Reading a protein interface, one swap at a time

The target is a DUF362 domain-containing protein from Puniceicoccales, and the binder is a 92-residue miniprotein made of helices.

Target sequence: MHRLFKFFLPILSLGGTLLTAAPDYKPDADLQAYVWEYPLNGFTEADYYAGVETSFRVYEKHASRKLGPGERKKAGIKIYTASGPGLATPKNLVKAVIEALVERGFAKSDIFIIDYDESRMRKAGYLPRESVADRTFEGVPVIALDSGDYFNENWFYDSNLPSRERLAQAIANYNMQFDSDPNDRKSFLNTPLLLDVEFWINLPMVADSDALGVSGALGNATLWNVSNNQRFFASPANAPVAAAEIGGIPELRDTWVFNIITLENYQYMGGPRYNAMYTAQEKKLWMSANPVALDYLMWKRIKRLKESQQFPVSEQDPPLFEYAKAVGLGPYDMNDLKLRRLAPASQ

Starting binder sequence: MSERERFLKIVEIRLNNIKSLYKERGHTEEGLRVILMEIKFLLEYAKIPPESEYFKLLRKAMNLLKEGKEEETKKTIEEIFSKLEEQIEKEK

Folding the sequences together gives this model.
Amino acid sequence: MHRLFKFFLPILSLGGTLLTAAPDYKPDADLQAYVWEYPLNGFTEADYYAGVETSFRVYEKHASRKLGPGERKKAGIKIYTASGPGLATPKNLVKAVIEALVERGFAKSDIFIIDYDESRMRKAGYLPRESVADRTFEGVPVIALDSGDYFNENWFYDSNLPSRERLAQAIANYNMQFDSDPNDRKSFLNTPLLLDVEFWINLPMVADSDALGVSGALGNATLWNVSNNQRFFASPANAPVAAAEIGGIPELRDTWVFNIITLENYQYMGGPRYNAMYTAQEKKLWMSANPVALDYLMWKRIKRLKESQQFPVSEQDPPLFEYAKAVGLGPYDMNDLKLRRLAPASQ
Amino acid sequence: MSERERFLKIVEIRLNNIKSLYKERGHTEEGLRVILMEIKFLLEYAKIPPESEYFKLLRKAMNLLKEGKEEETKKTIEEIFSKLEEQIEKEK
């Protein structure tokens, strides 16, 4: 019996270094306990800037850290466009984050906006038409992970899942033995965020998700930051594990400073692909260094909206939260959180 | 939490997630094929040897499903779940 569990030891590989995973994230427990809510007056750039600047200052105070260029000089802005343009990170929110970074001493050329899918980013208005060579938004470089050399063979998440195509073949054919191309089971990491930045800020959009339960801060920071990710979305039993394990990778996590969720638009049914029939709007920003708490609080909203519309709701919470907690990404029990409402500056 | 305790917790969470998926999708042949593949991935994650009783039961369930014996397939799947639950509890 004891020898059987000697074979249960998980193996996580980080590129060619063959690191045993360090899923033990050691958060600043005081910092990770906070979730801040900022009441928005509206969704203009100025409205977002007031909330974003307050979020930066609150983070800097509680982290005892100034968010400046530092040694690496660069900052990353991880947006979310995968649901389609109707549920993409708002341009006015991103403009506000750019402004907050410029005020902290970043040159615009040293800030970048990044997401996975070039086509989705273009449709959301973050990239010009394909005939235009200048790939900037508001003077800031734009990176699409699927359209360049933004992965490095030495930095990968290793999983026993094959590619989406081979997974589908295996299921259809009852094939318990399929060809194991070593690269078929690797997800290469977002090297701009892993290697190049002083820090990055996560700007997800929230939808319900069959694969994750909720697509939000965790999914945007993890599954949408790696190659060969469609295998995870095709496997709901494995997507939450992969998200948690990727999020626990120290080199990615150590540059990931906080998350901002706008409630300008979120989706409670039929997600994660945009469906205008099942969206909600609140004039609020949420900010936290704890992505697990943010996604859990949004899940509770999604659950309540599904119930109010008489949609089916799973009796169990998505397993994402326990996986992410288990690897140290943060608590989500309400008794472990410090929920704070921020006051807008007096006018 | 030790690395061993974290590993056991993750295995337990994965098993419970597969059981939830089984409750949702285990009423069709296609759903049962997905469940059997997810069990395979869990056993591989846990580094369980291919000659183990767990893999023997998995192969038995696959053959039963190919023969259209859905109720016997479900019983075999539930036996795998029960044995894994028992093993996890013993390791705690």

Nothing here was measured in a lab: the structures are computed, and each call on binding comes from a structure prediction model's own scoring of the interface.

The first round makes two swaps in the binder's helix 1, F7R and R14Y. In the starting design, the incumbent for now, Phe7 packs against the target's Phe8 and Leu9. Arg14 hydrogen-bonds to the target's Asn238, lies against Val241 and Tyr323, and makes a backbone hydrogen bond to Tyr323. Our model suggests that F7R with R14Y greatly enhances recognition of the target, so both are carried forward. The new Arg7 still packs on Phe8 and also hydrogen-bonds to its backbone. Tyr14 keeps the bond to Asn238 and now packs on Ala237, Asn238 and Val241. A plausible reason is that tyrosine offers an aromatic face to this mixed patch without giving up a polar group, but the swaps arrive together, so neither can claim the gain.

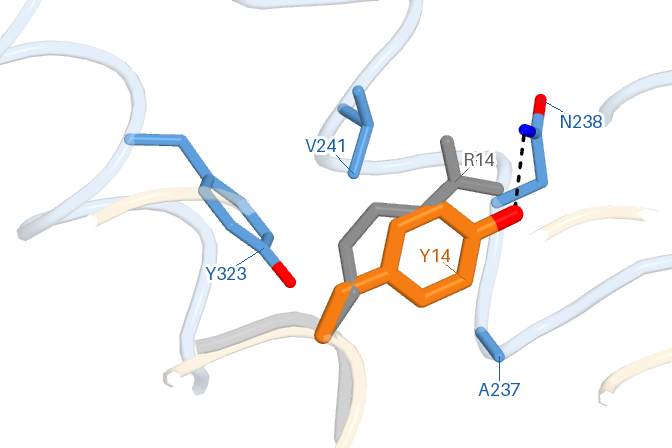
Close-up of R14Y near the target's Ala237, Asn238, Val241 and Tyr323, with the old side chain in gray, the new one in orange and the target's residues in blue. Throughout, dashed lines are the polar contacts of just the one model drawn; the description keeps to bonds found in a majority of the models.

The next round tries R33K, in helix 2. Arg33 hydrogen-bonds to the backbone of the target's Ile171 and Ala172 and packs on Ile171 and Tyr174. Scoring R33K suggests better binding to the target, and Lys33 joins the incumbent. Lysine keeps the packing and the bond to the backbone of Ile171 but loses the one to Ala172. Elsewhere, the binder's Arg6 gains a hydrogen bond to the backbone of the target's Ala326, while Leu65 lets go of Tyr174. This is a single swap, so the predicted gain belongs to it, yet the contacts at position 33 don't explain it.

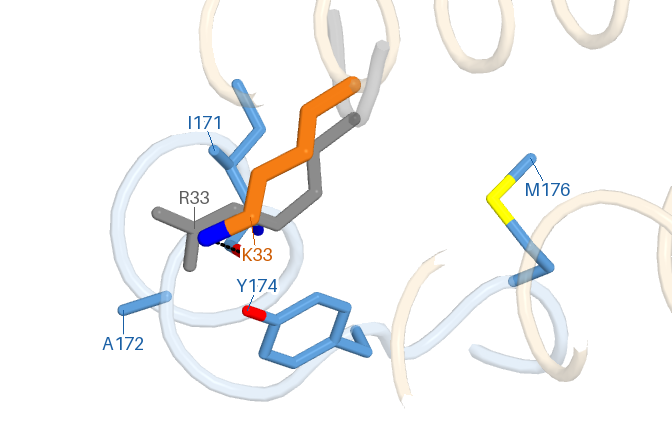
Close-up of R33K with the target's Ile171, Ala172, Tyr174 and Met176.

Now back to helix 1 for Y14P. Tyr14 is the residue that packs on the target's Ala237, Asn238 and Val241, hydrogen-bonds to Asn238, and reaches Tyr323 through its backbone. Here is the call for Y14P: predicted binding is sharply down, and the incumbent keeps its tyrosine. The model no longer settles on a binding arrangement it trusts, so there are no new contacts to read. The likely reason is that proline lacks the backbone N-H that helices rely on and tends to disrupt them, besides losing the tyrosine's ring and hydroxyl.

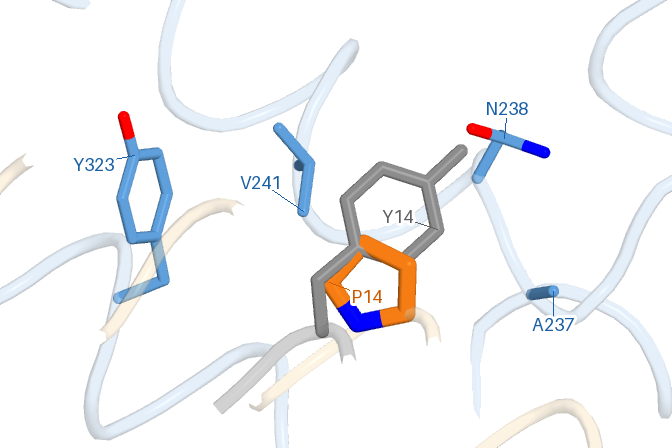
Close-up of Y14P with the target's Ala237, Asn238, Val241 and Tyr323.

The following round pairs E44L in helix 2 with L58H in helix 3. Glu44 hydrogen-bonds to the target's Asn160 and packs on it; Leu58 packs on Met176. Relative to the running best, E44L with L58H is predicted to make the binder roughly an equivalent binder of the target, and neither swap is kept. Leu44 still packs on Asn160 but, having no polar group, makes no hydrogen bond. His58 only grazes Met176. Meanwhile the binder's Phe41 picks up packing on Asn160 and Phe178, and Arg7 loses a salt bridge with Glu245. Small gains and losses may be cancelling out.

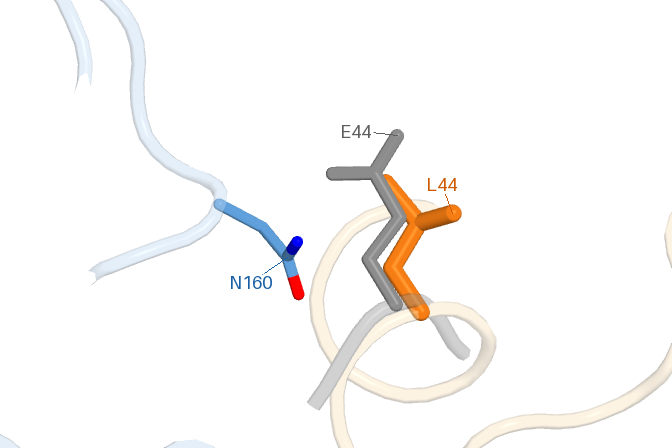
Close-up of E44L beside the target's Asn160.

Three swaps come next: K40F in helix 2, P49L in the loop after it, and K66W in helix 3. Lys40 packs on the target's Met176 and Phe178 and hydrogen-bonds to the backbone of Phe178. Pro49 has no steady contact with the target, and Lys66 packs on Tyr174. Applied to this binder, the trio is predicted to be detrimental to binding the target, and the incumbent stands. Phe40 rests on the same two residues without the hydrogen bond, Leu49 still touches nothing steadily, and Trp66 stays on Tyr174. The binder's Lys33 also loses its contacts with Ile171. Phenylalanine's inability to replace lysine's polar contact is one likely cost, though the three effects can't be separated.

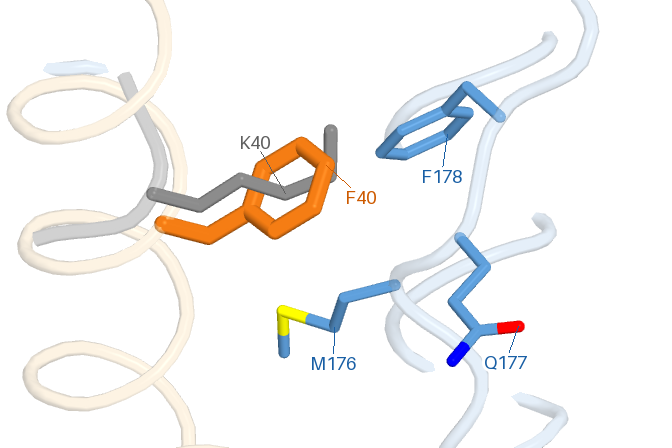
Close-up of K40F with the target's Met176, Gln177 and Phe178.

Another trio follows: V11I in helix 1, with L42F and E44R in helix 2. Val11 packs on the target's Phe7, Leu42 has no steady contact, and Glu44 hydrogen-bonds to Asn160 and packs on it. Honestly, the V11I, L42F, E44R mutant looks like an improvement in the model's prediction, and all three swaps are carried forward. Ile11 has no steady contact, and Phe42 just brushes Asn160. Arg44 does more: it hydrogen-bonds to the backbone of Asn160 and packs on Asn160, Phe178 and Arg185. Its longer side chain may help by covering more surface, even with the like charge of Arg185 close by. Still, the gain belongs to the set.

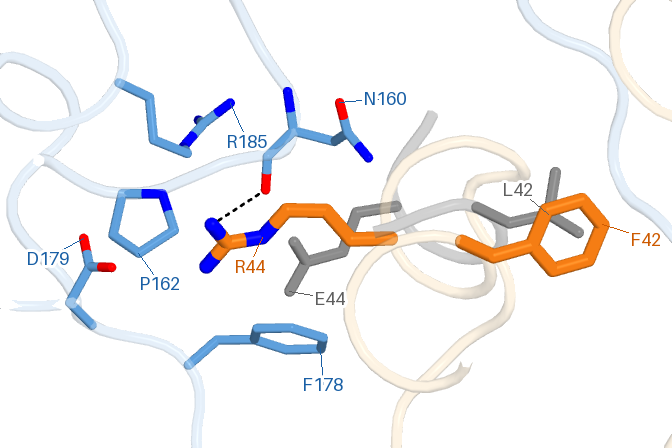
Close-up of E44R and L42F with the target's Asn160, Pro162, Phe178, Asp179 and Arg185.

The next round combines I48D in the loop with R59A and M62F in helix 3. Ile48 has no steady contact, Arg59 packs on the target's Met176, and Met62 packs on Tyr174 and Met176. Our model suggests that this combination hinders recognition of the target, so the incumbent is unchanged. Asp48 now packs on Leu4, and Phe62 holds the same two residues as Met62, but Ala59 touches nothing steadily. Lys40 also loses a hydrogen bond to the backbone of Asn175. Alanine is probably too short to reach Met176, though this round alone can't pin the loss on it.

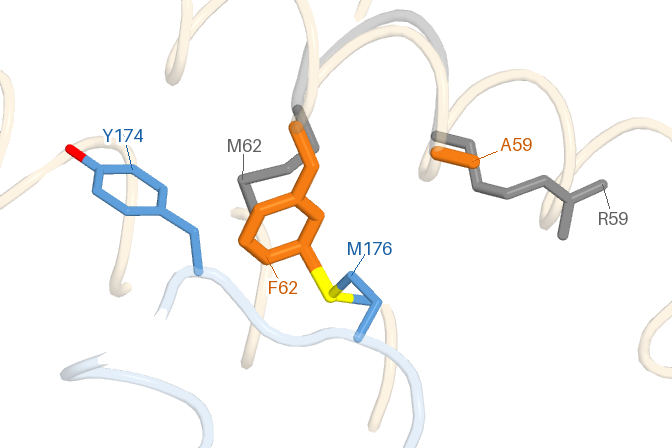
Close-up of M62F and R59A with the target's Tyr174 and Met176.

M62F returns with A46V, near the end of helix 2. Ala46 only just meets the target's Phe8, while Met62 packs on Tyr174 and Met176. Scoring A46V with M62F suggests nearly unchanged binding to the target, and the incumbent stays. Val46 packs on Phe8 and pairs with it backbone to backbone, and Phe62 keeps both of its partners. Against that, the binder's Met37 loses its packing on Met176, which may offset the gain.

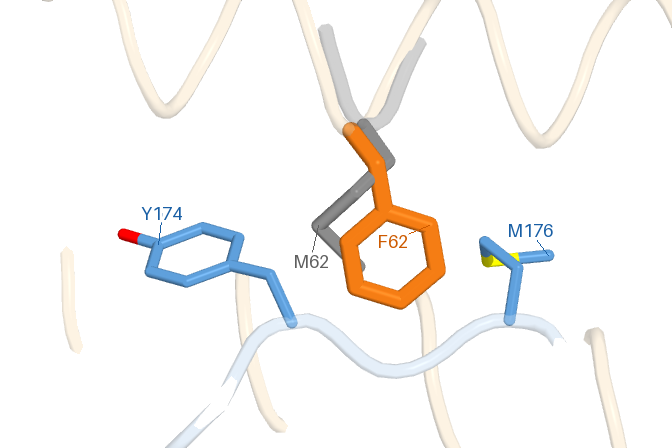
Close-up of M62F with the target's Tyr174 and Met176.

Next, M62F is paired with L8Q in helix 1. Leu8 has no steady contact with the target, and Met62 sits on Tyr174 and Met176 as before. Here is the call for L8Q with M62F: predicted binding is about flat, and neither is adopted. Gln8 makes no steady contact either, and Phe62 again matches methionine's packing. Both side chains are bulky and apolar, which may be why they look interchangeable here.

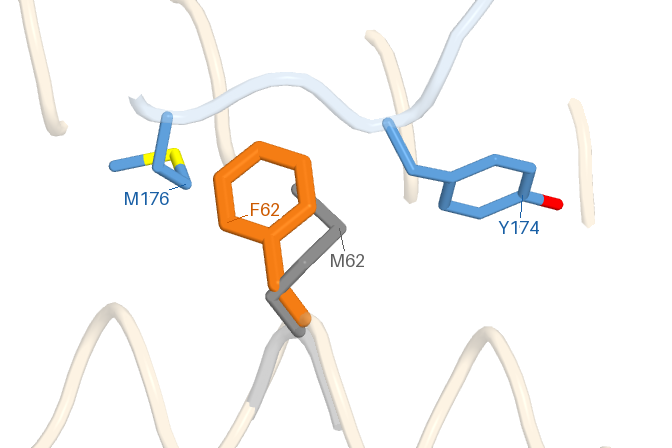
Close-up of M62F with the target's Tyr174 and Met176.

This round changes K47V and I48D in the loop and Q87E in helix 4. Lys47 skims the target's Leu9 and Ile11, Ile48 has no steady contact, and Gln87 packs on Phe5. Relative to the running best, the three swaps are predicted to make the binder a near-equivalent binder of the target, so the incumbent remains. Val47 packs on Leu4 and Phe5, Asp48 pairs backbone to backbone with Leu4 and packs on Lys6, and Glu87 packs on Leu4 and Phe5. Elsewhere, Asn17 loses a hydrogen bond to the backbone of Pro236, and Lys33 and Met37 each lose a packing contact. New contacts with the start of the target's chain may simply be paid for by those losses.

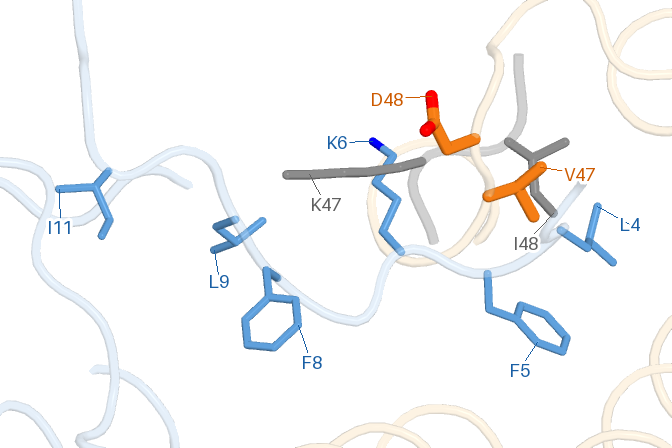
Close-up of K47V and I48D with the target's Leu4, Phe5, Lys6, Phe8, Leu9 and Ile11.

Q87E now goes in alone. Gln87, in helix 4, packs on the target's Phe5. Applied to this binder, Q87E is predicted to be close to neutral for binding the target, and glutamine stays. Glu87 trades Phe5 for Leu4, packing on it and hydrogen-bonding to its backbone. One modest contact seems to replace another.

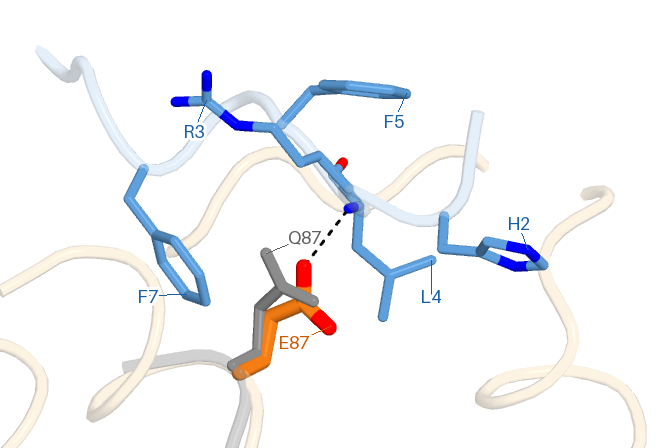
Close-up of Q87E with the target's His2, Arg3, Leu4, Phe5 and Phe7.

L8Q reappears in helix 1 beside M37I in helix 2. Leu8 has no steady contact; Met37 packs on the target's Ala170, Ile171, Tyr174 and Met176. Honestly, the L8Q, M37I mutant looks like a wash in the model's prediction, and the incumbent holds. Gln8 packs on Phe7, while Ile37 keeps everything but Tyr174. Isoleucine is also apolar, which probably preserves most of the fit.

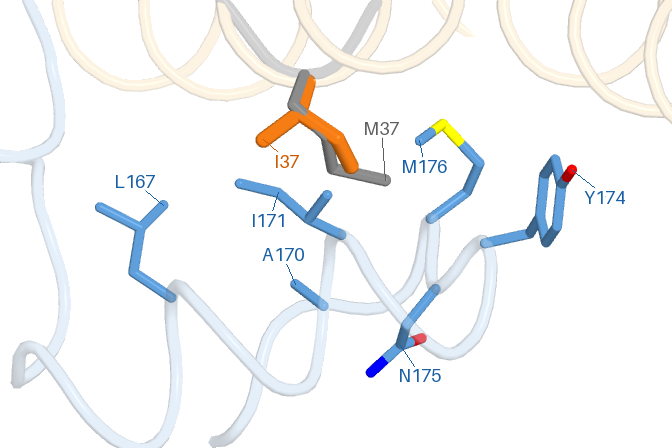
Close-up of M37I with the target's Leu167, Ala170, Ile171, Tyr174, Asn175 and Met176.

I48D gets a round to itself. Ile48, in the loop, has no steady contact with the target. Our model suggests that I48D has little or no effect on recognition of the target, and isoleucine stays. Asp48 has no steady contact either, so there is little at the interface for the swap to change.

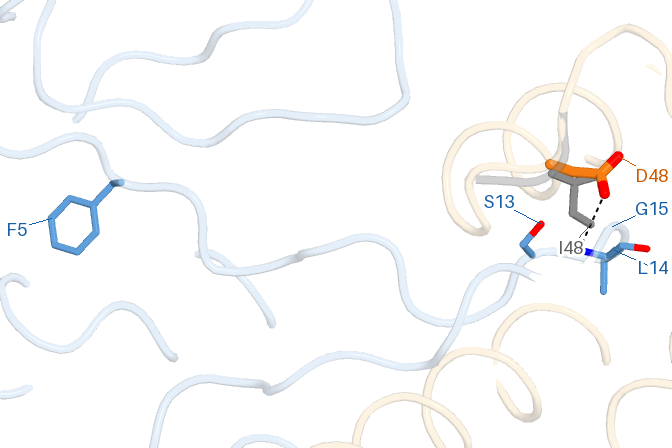
Close-up of I48D with the target's Phe5, Ser13, Leu14 and Gly15.

Next come V34K in helix 2, I48D in the loop and M62F in helix 3. Val34 and Ile48 have no steady contacts, and Met62 packs on the target's Tyr174 and Met176. Scoring the three together suggests almost unchanged binding to the target, and none is kept. Lys34 touches nothing steadily, Asp48 merely grazes Leu4, and Phe62 adds Asn175 to its usual partners. The binder's Arg25 also gains a salt bridge with Asp210. The contacts don't say why these additions bring no predicted gain.

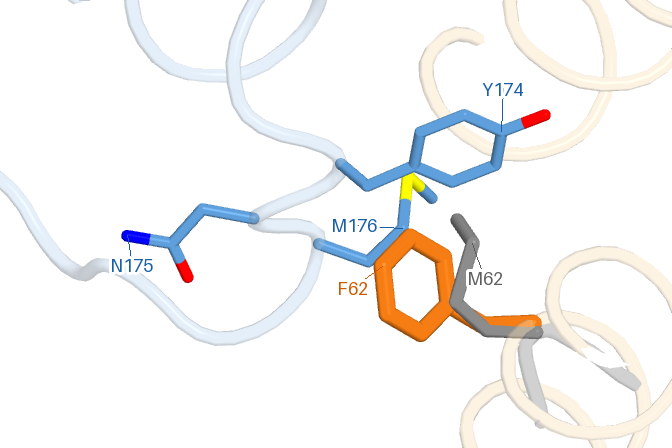
Close-up of M62F with the target's Tyr174, Asn175 and Met176.

K33Y revisits helix 2. Lys33 packs on the target's Ile171 and Tyr174. Here is the call for K33Y: predicted binding is about flat, and lysine stays. Tyr33 hydrogen-bonds to the backbone of Ala170 and Asn175 and packs on Ala170, Tyr174 and Met176. But Glu29 loses its hydrogen bond to Tyr174, and Met37 its packing on Ala170. The larger ring may gain its contacts at its neighbors' expense.

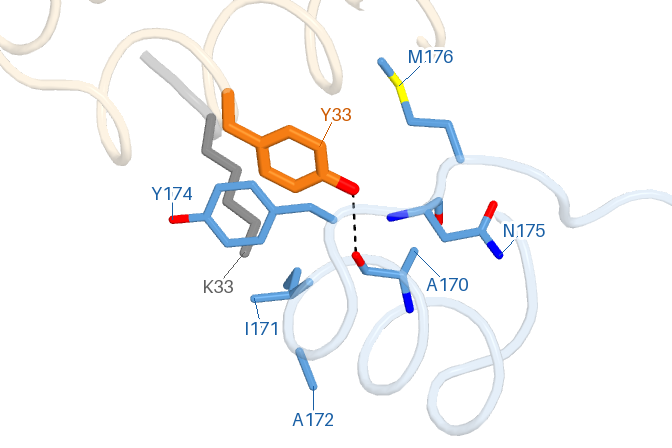
Close-up of K33Y with the target's Ala170, Ile171, Ala172, Tyr174, Asn175 and Met176.

The overall best is therefore the design carrying F7R, V11I, R14Y, R33K, L42F and E44R, predicted to bind far better than the starting design.

Final binder sequence: MSERERRLKIIEIYLNNIKSLYKERGHTEEGLKVILMEIKFFLRYAKIPPESEYFKLLRKAMNLLKEGKEEETKKTIEEIFSKLEEQIEKEK

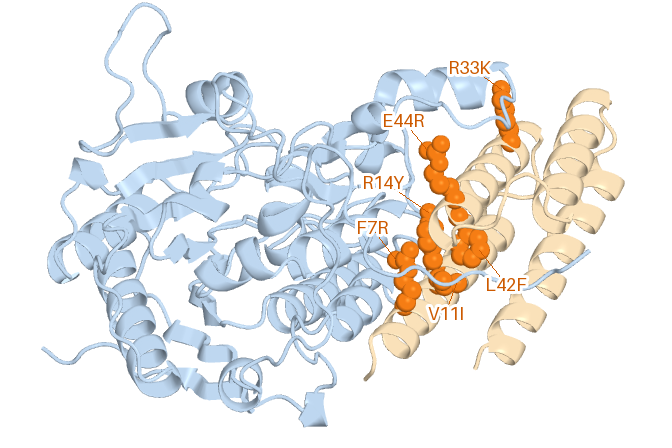
The whole final complex, with the target in pale blue, the binder in pale orange and the side chains that differ from the start as orange spheres.

What does this target want from a binder? At position 14, the predictions favor tyrosine, which meets Asn238, Val241 and Tyr323 with both a ring and a polar group; proline there is the clearest thing to avoid. Its advantage over arginine is less certain, because F7R came with it. At 33, lysine is favored over arginine, and tyrosine does about as well as lysine. At 44, the long, polar arginine reaches Asn160 and Phe178 in the best design, though its share of that gain is unproven.

Around Tyr174 and Met176, the predictions favor apolar bulk: methionine or phenylalanine at 62, methionine or isoleucine at 37, all judged from mixed rounds except the methionines already in place. Keeping Lys40, which pairs packing with a hydrogen bond, and Arg59 looks prudent. Each was lost only in a combination that scored worse, but I48D alone is about neutral and M62F sits in several near-neutral sets, so suspicion leans toward R59A. Positions 48 and 87 tolerate a swap to an acidic residue with little predicted change, so they look like poor places to seek large gains. Above all, a new contact is worth having only if its neighbors keep theirs.